The target is an antitoxin of the HicB family, from a type II toxin-antitoxin system of an Armatimonadota bacterium; the sequence may represent a single domain. Its site is a surface of β-strands and adjoining loops, combining nonpolar and polar side chains. The binder is a 117-residue nanobody, numbered sequentially along its chain.

Target sequence: MTFTVVLVREEDGGYSVSVPALPGCFTQGDDLPEALRNSIEAIECHLESLHGHGDPIPSDVESCSVDVRHTREAVIYKVAVGAAQPKEVAVA

Starting nanobody: QVQLQESGGGLVQAGGSLRLSCAASGSTSKFKYMGWYRQAPGKQRELVAVIFSRMTQYADSVKGRFTISRDNAKNTVYLQMDSLRPEDTAVYYCNAAEGPGSTDGYWGQGTQVTVSS

All structures here are modelled, and every effect on binding is a prediction drawn from them rather than a measurement.

In the starting complex, the target's Phe26 is surrounded by the binder's Tyr33 (CDR1), Val50, Phe52 and Gln57 (CDR2) and Pro100 (CDR3). The binder's Met55 covers target Val8 and Ser16 to Ser18, while its Lys32, Ser53 and Arg54 converge on target Glu10. Each mutant derives from the running best, initially this design.

## Mutant 1: F52L

With F52L in place, the target is predicted to be engaged far worse than by the running best. The binder's Phe52 lies against target Ser16 and Phe26, whereas the leucine mutant yields no reliable pose. Leucine remains hydrophobic, so the flat aromatic ring itself may be what matters.

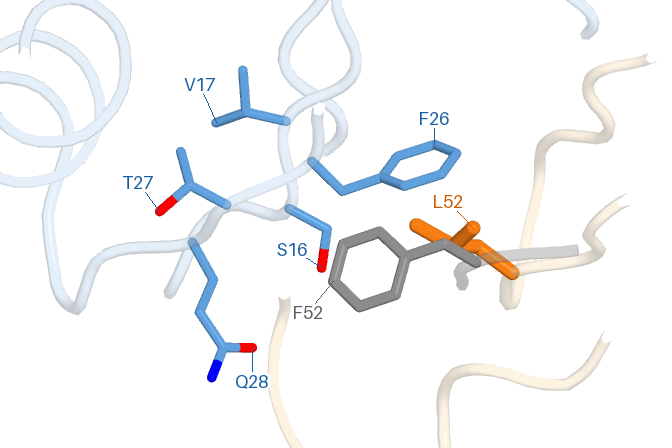
F52L overlaid on the earlier pose near target Ser16 and Phe26, with the old side chain gray, the new one orange and target residues blue. These views use one predicted model apiece and draw its polar contacts as dashes; the text goes by what most predictions agree on, which may be fewer bonds.

## Mutant 2: P100L

The P100L variant is predicted to bind less avidly than the running best. In CDR3, Pro100 touches target Phe26, Thr27 and Gln28, but leucine retains only Thr27. The compact proline ring probably fits this strand more closely and may also stiffen the loop.

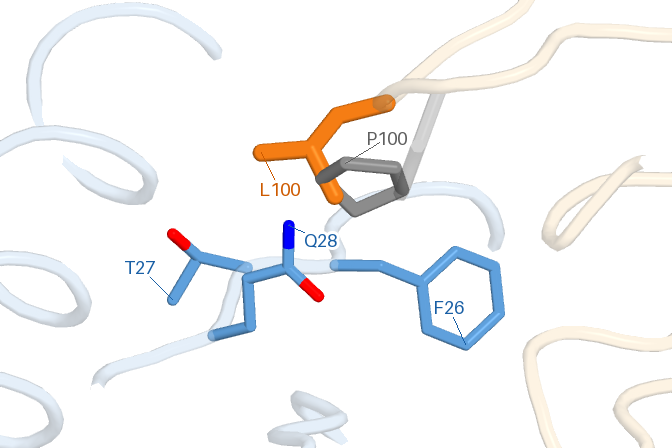
P100L beside target Phe26, Thr27 and Gln28.

## Mutant 3: R54P

Carrying R54P, the binder forms a weaker predicted interaction than the running best. Its Arg54 makes a salt bridge with target Glu10 and rests against His70, hydrogen-bonding to that residue's backbone. Proline cannot be placed dependably; it removes these polar groups and may also distort the CDR2 backbone.

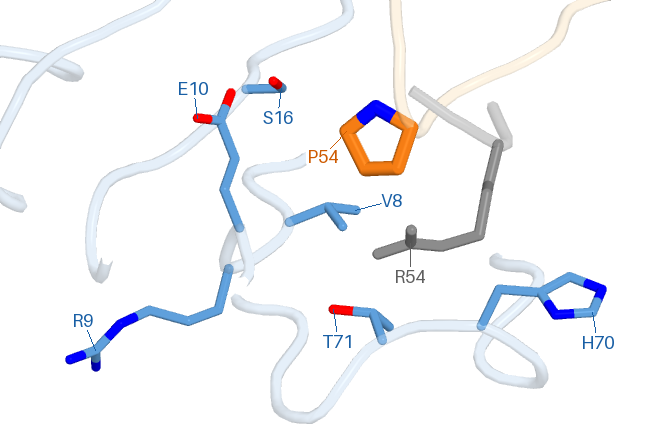
R54P near target Val8, Glu10 and His70.

## Mutant 4: F52H

Following F52H, the modelled complex is much less stable. No convincing pose replaces the one in which Phe52 meets target Ser16 and Phe26. Histidine is aromatic but smaller and more polar, suggesting that a ring alone is insufficient.

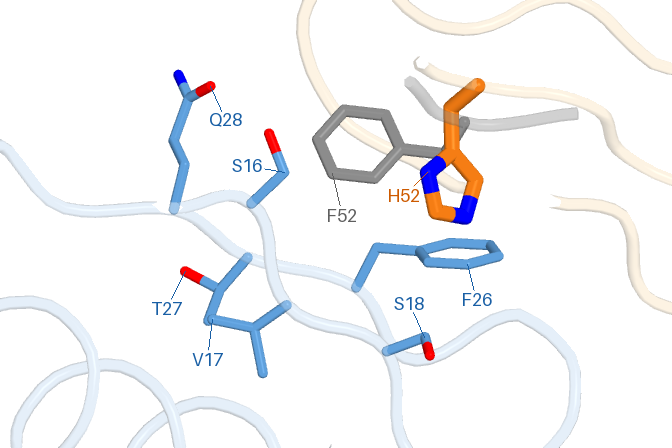
F52H overlaid on the earlier pose, near target Ser16 and Phe26.

## Mutant 5: R54T

The R54T variant is expected to show stronger binding than the running best, and takes its place. Threonine gives up the arginine's bonds to target Glu10 and His70 and only grazes Val8 and His70, so the contacts do not explain the gain. Arginine is evidently dispensable, which points to backbone restriction as proline's likelier fault.

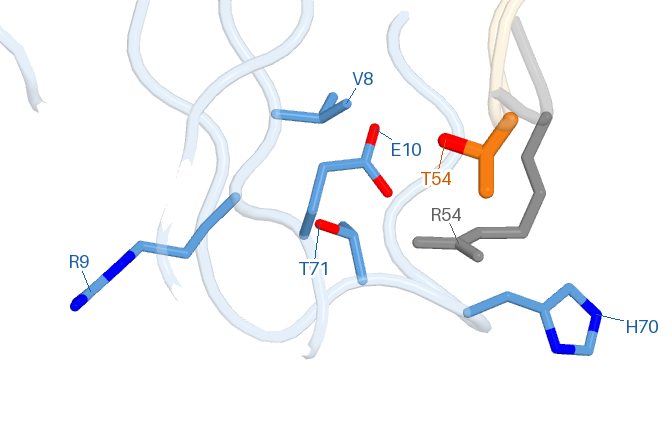
R54T near target Val8, Glu10 and His70.

## Mutant 6: F52S

For F52S, the prediction is much poorer binding. In the running best, Phe52 contacts target Ser16, Phe26 and Thr27; with serine, the pose is uncertain. Like leucine and histidine, serine presumably cannot supply the broad, flat, nonpolar face this patch accommodates.

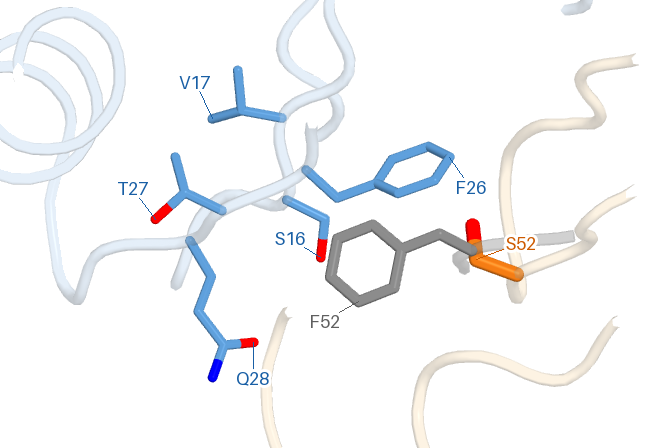
F52S overlaid on the earlier pose, near target Ser16, Phe26 and Thr27.

## Mutant 7: Q57I

With Q57I in place, modelled engagement of the target is far worse than for the running best. The binder's Gln57 hydrogen-bonds to the backbone of target Val19 and Gly24 and touches Pro23 and Phe26. Isoleucine's side chain cannot form such bonds, and the binder adopts a different pose, with Ile57 against target Val6 and Cys64.

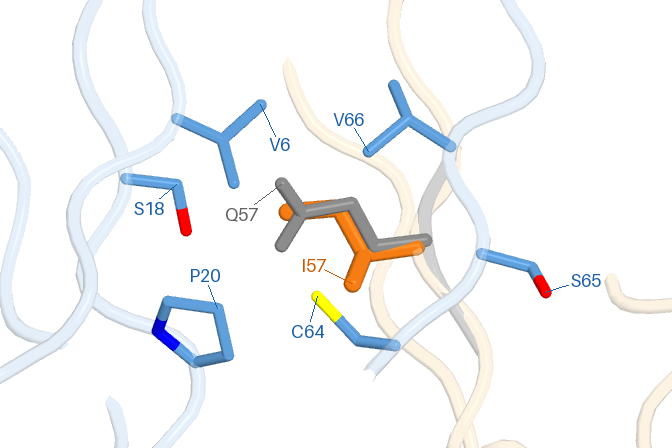
Q57I near target Val6 and Cys64, with the old binder overlaid on the new pose.

## Mutant 8: K30R

The K30R variant is expected to bind about as well as the running best, and the swap is not retained. Neither lysine nor arginine at this CDR1 position makes lasting contact with the target, consistent with a neutral exchange of positive charges.

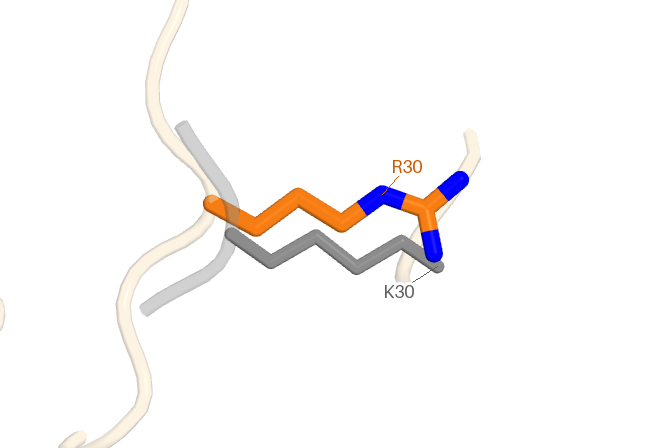
K30R, with no target residue close enough to be drawn.

## Mutant 9: Y33R/M55L

Carrying Y33R/M55L, the binder forms a stronger predicted interaction than the running best, and both swaps are carried forward. Arg33 preserves the tyrosine's contact with target Phe26 and adds a hydrogen bond to the Gly24 backbone. Leu55 loses the methionine's reach to target Val6 but still covers Val8, Ser16, Val17 and Ser18. Either the new bond or the less flexible hydrophobic side chain could help; their contributions cannot be separated.

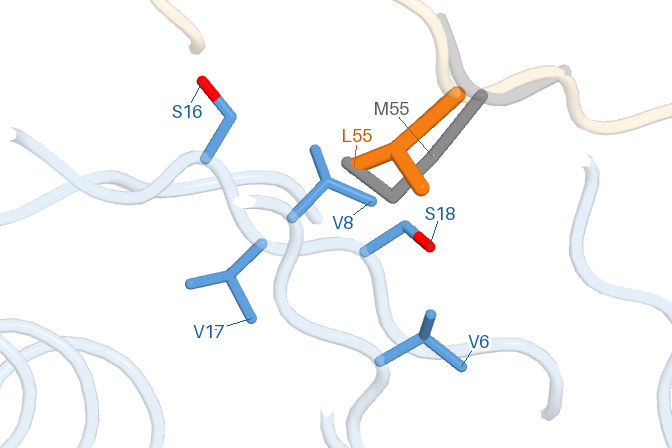
M55L against target Val6, Val8 and Ser16 to Ser18.

## Mutant 10: L55H

Following L55H, the complex is predicted to be much less stable. Of the leucine's target partners, histidine keeps only Val8, and the pose shifts. The binder's Lys32 leaves target Glu10, Ser16 and Gln28 for a salt bridge with Asp30. New contacts from binder Arg33 to target Gln28, and binder Gln44 to target His53, apparently fail to compensate.

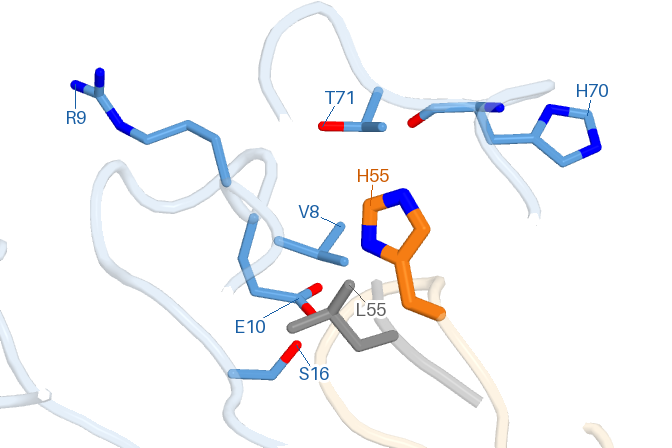
L55H near target Val8, Glu10 and Ser16, with the old binder overlaid on the new pose.

## Mutant 11: L55E

The L55E variant is expected to show far weaker binding than the running best. Glutamate leaves target Ser16 to Ser18, lying instead by Val8 and Glu10 and forming a salt bridge with Arg72. The pose shifts again, and the binder's Lys32 trades its original polar bonds for target Asp30. The patch under position 55 seems to favor a nonpolar cover, even when a charged replacement finds a partner.

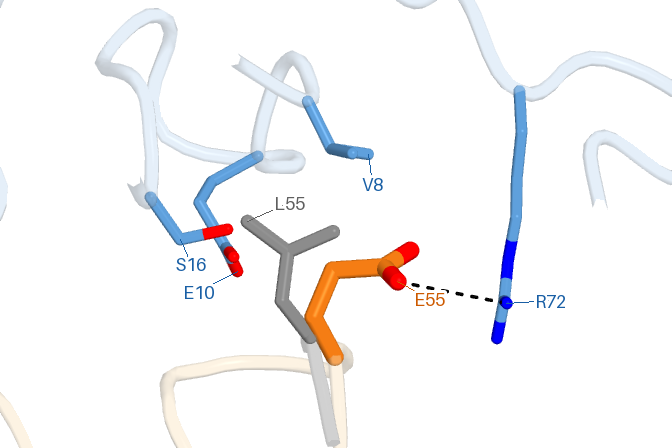
L55E near target Val8, Glu10 and Arg72, with the old binder overlaid on the new pose.

## Mutant 12: L55P

For L55P, the models indicate much poorer binding. The leucine's contacts with target Val8 and Ser16 to Ser18 give way to an unresolved pose. Although nonpolar, proline probably lacks the reach of leucine or methionine and may strain CDR2.

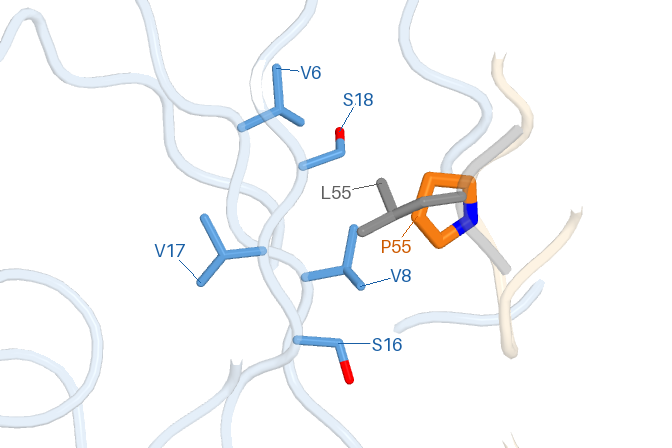
L55P overlaid on the earlier pose, near target Val8 and Ser16 to Ser18.

## Mutant 13: R33Q/F52L

With R33Q/F52L in place, the target is predicted to be engaged far worse than by the running best. Both original residues touch target Phe26, and Arg33 also bonds to the Gly24 backbone; the mutant has no trustworthy pose. F52L alone was already very damaging in the starting design, so little can be inferred about Gln33.

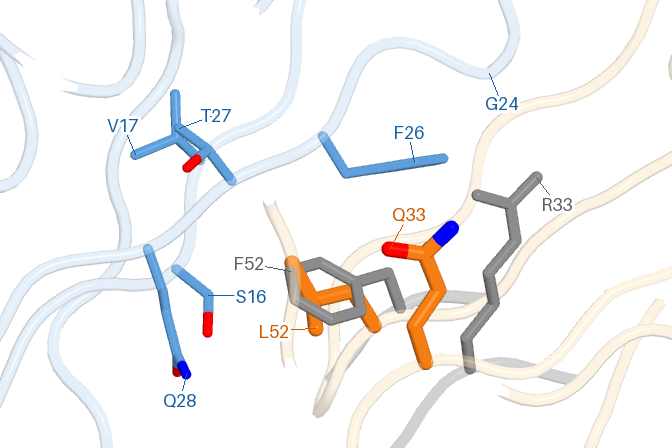
R33Q/F52L near target Ser16, Gly24 and Phe26.

## Mutant 14: S53T

The S53T variant is predicted to bind far less avidly than the running best. The binder's Ser53 hydrogen-bonds to target Glu10, and although threonine retains a hydroxyl, no reliable pose emerges. Its extra methyl group may crowd the site or disfavor the local loop conformation.

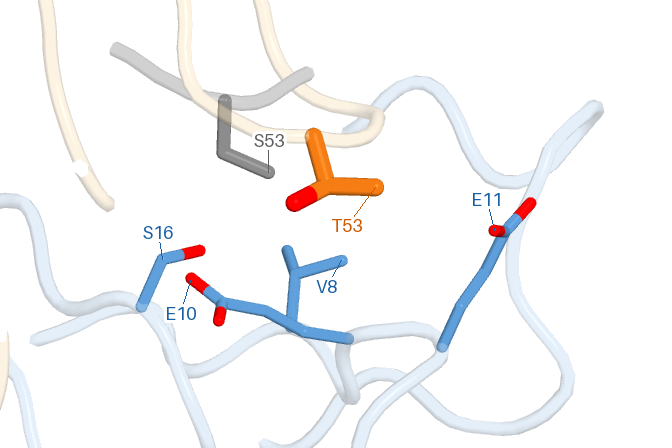
S53T near target Val8, Glu10 and Ser16.

## Mutant 15: Q57S

Carrying Q57S, the binder forms a stronger predicted interaction than the running best, and the swap is adopted. Serine relinquishes the glutamine's contacts with target Val19 and Pro23 but keeps the Gly24 backbone hydrogen bond and the contact with Phe26. A short side chain may make that bond with less crowding and less loss of flexibility.

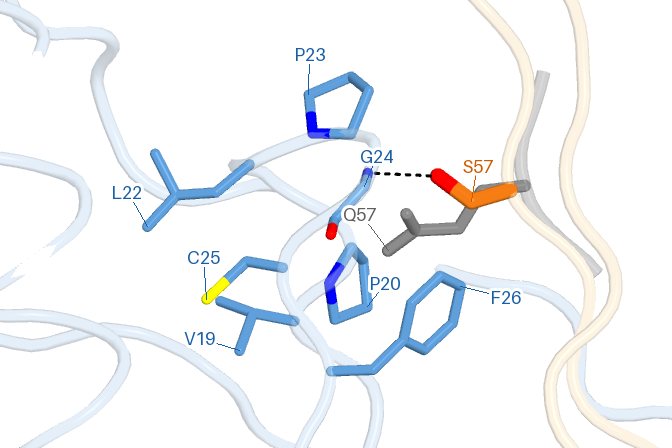
Q57S near target Val19, Pro23, Gly24 and Phe26.

## Mutant 16: S57T/Y58F

Following S57T/Y58F, the modelled complex is less stable. Thr57 still touches target Phe26 but lacks the serine's hydrogen bond to Gly24, while binder position 58 only brushes target Pro23 with either ring. The lost bond is a plausible cause, though neither swap is tested alone.

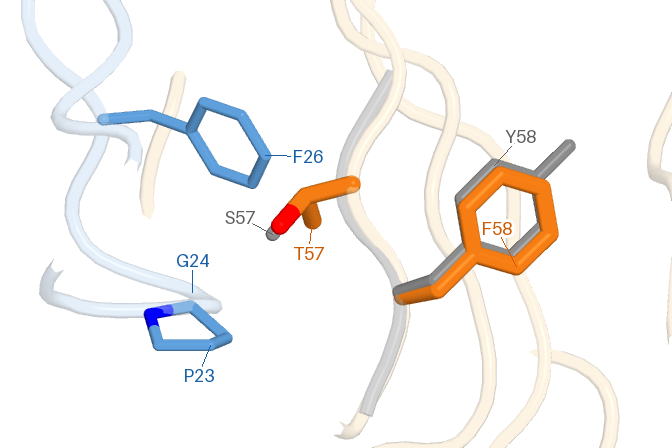
S57T/Y58F beside target Pro23, Gly24 and Phe26.

## Mutant 17: K32G

The K32G variant is expected to show weaker binding than the running best. Glycine forfeits the lysine's salt bridge with target Glu10 and hydrogen bonds to Ser16 and Gln28, which probably accounts for the decline. Elsewhere, binder Phe52 loses target Thr27, while binder Arg33 recovers a bond to the Gly24 backbone that is absent from the running best.

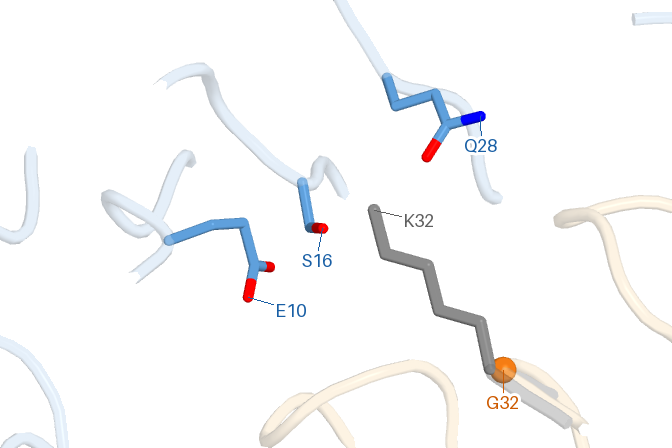
K32G near target Glu10, Ser16 and Gln28.

## Mutant 18: S57D

For S57D, the prediction is poorer binding. Aspartate keeps the serine's contacts with target Gly24 and Phe26 and adds Pro23, so lost contacts are not the explanation. Partly burying a negative charge beside these nonpolar residues may be costly.

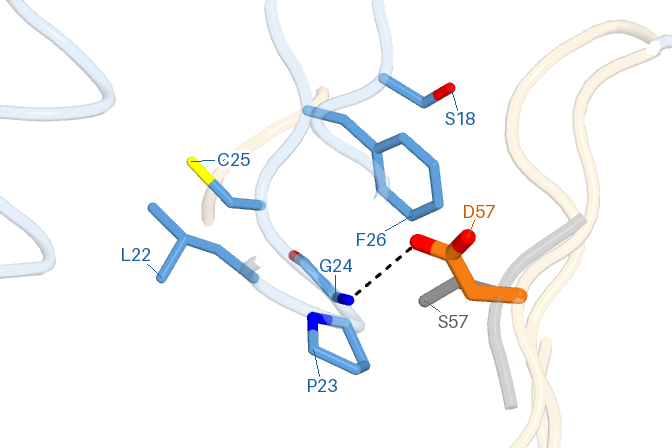
S57D beside target Pro23, Gly24 and Phe26.

## Mutant 19: S57E

With S57E in place, modelled engagement is far worse than for the running best. Glutamate still touches target Phe26 but hydrogen-bonds to Ser18 instead of the Gly24 backbone. Since similarly sized glutamine is accommodated here, the charge and the lost backbone bond are likelier causes than length alone.

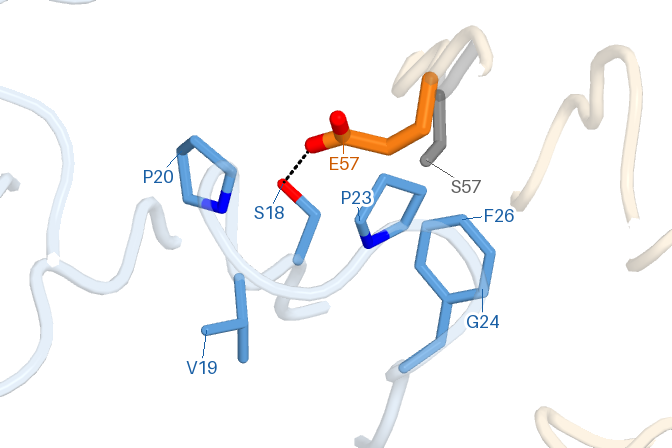
S57E near target Ser18, Gly24 and Phe26.

## The final design

The best design overall is mutant 15, which carries Y33R/R54T/M55L/Q57S. It is predicted to bind far better than the starting nanobody, and its interface is modelled with confidence.

Final nanobody: QVQLQESGGGLVQAGGSLRLSCAASGSTSKFKRMGWYRQAPGKQRELVAVIFSTLTSYADSVKGRFTISRDNAKNTVYLQMDSLRPEDTAVYYCNAAEGPGSTDGYWGQGTQVTVSS

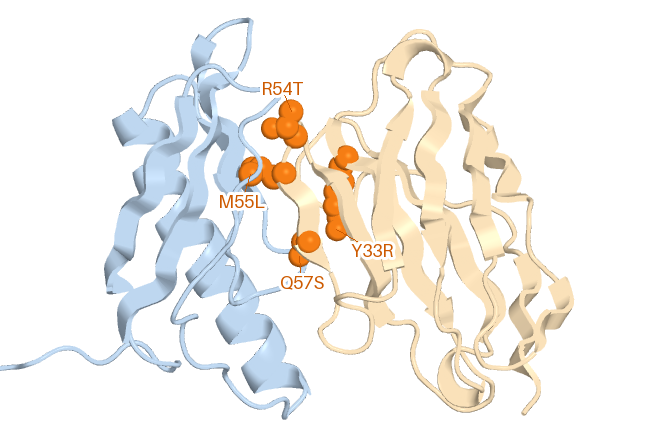
The final complex, with the target pale blue, the binder pale orange and side chains that differ from the start shown as orange spheres.

## What the target wants

The predictions favor a binder that surrounds target Phe26 with nonpolar surface. Phe52 is central, spanning target Ser16 and Phe26 to Gln28, and none of leucine, histidine or serine substitutes for it. The binder's Val50 and Pro100 complete this cluster, with proline preferred over leucine at 100, while framework Leu47 meets target Pro23. Position 55 calls for an aliphatic residue such as leucine or methionine over target Val8 and Ser16 to Ser18.

Polar anchors flank this core. The models favor lysine at binder position 32, linking target Glu10, Ser16 and Gln28, and serine at 53, also bonded to Glu10. At 57 they favor a small, neutral hydrogen-bonding side chain directed at the target's Gly24 backbone. Position 54 does better with threonine than with a salt-bridging arginine, and the role of Arg33 remains uncertain, since it is not among the final design's steady contacts.

The predictions argue against proline at 54 or 55, histidine or glutamate at 55, glycine at 32, threonine at 53, and acidic or β-branched residues at 57, although the evidence against Thr57 comes from a double swap.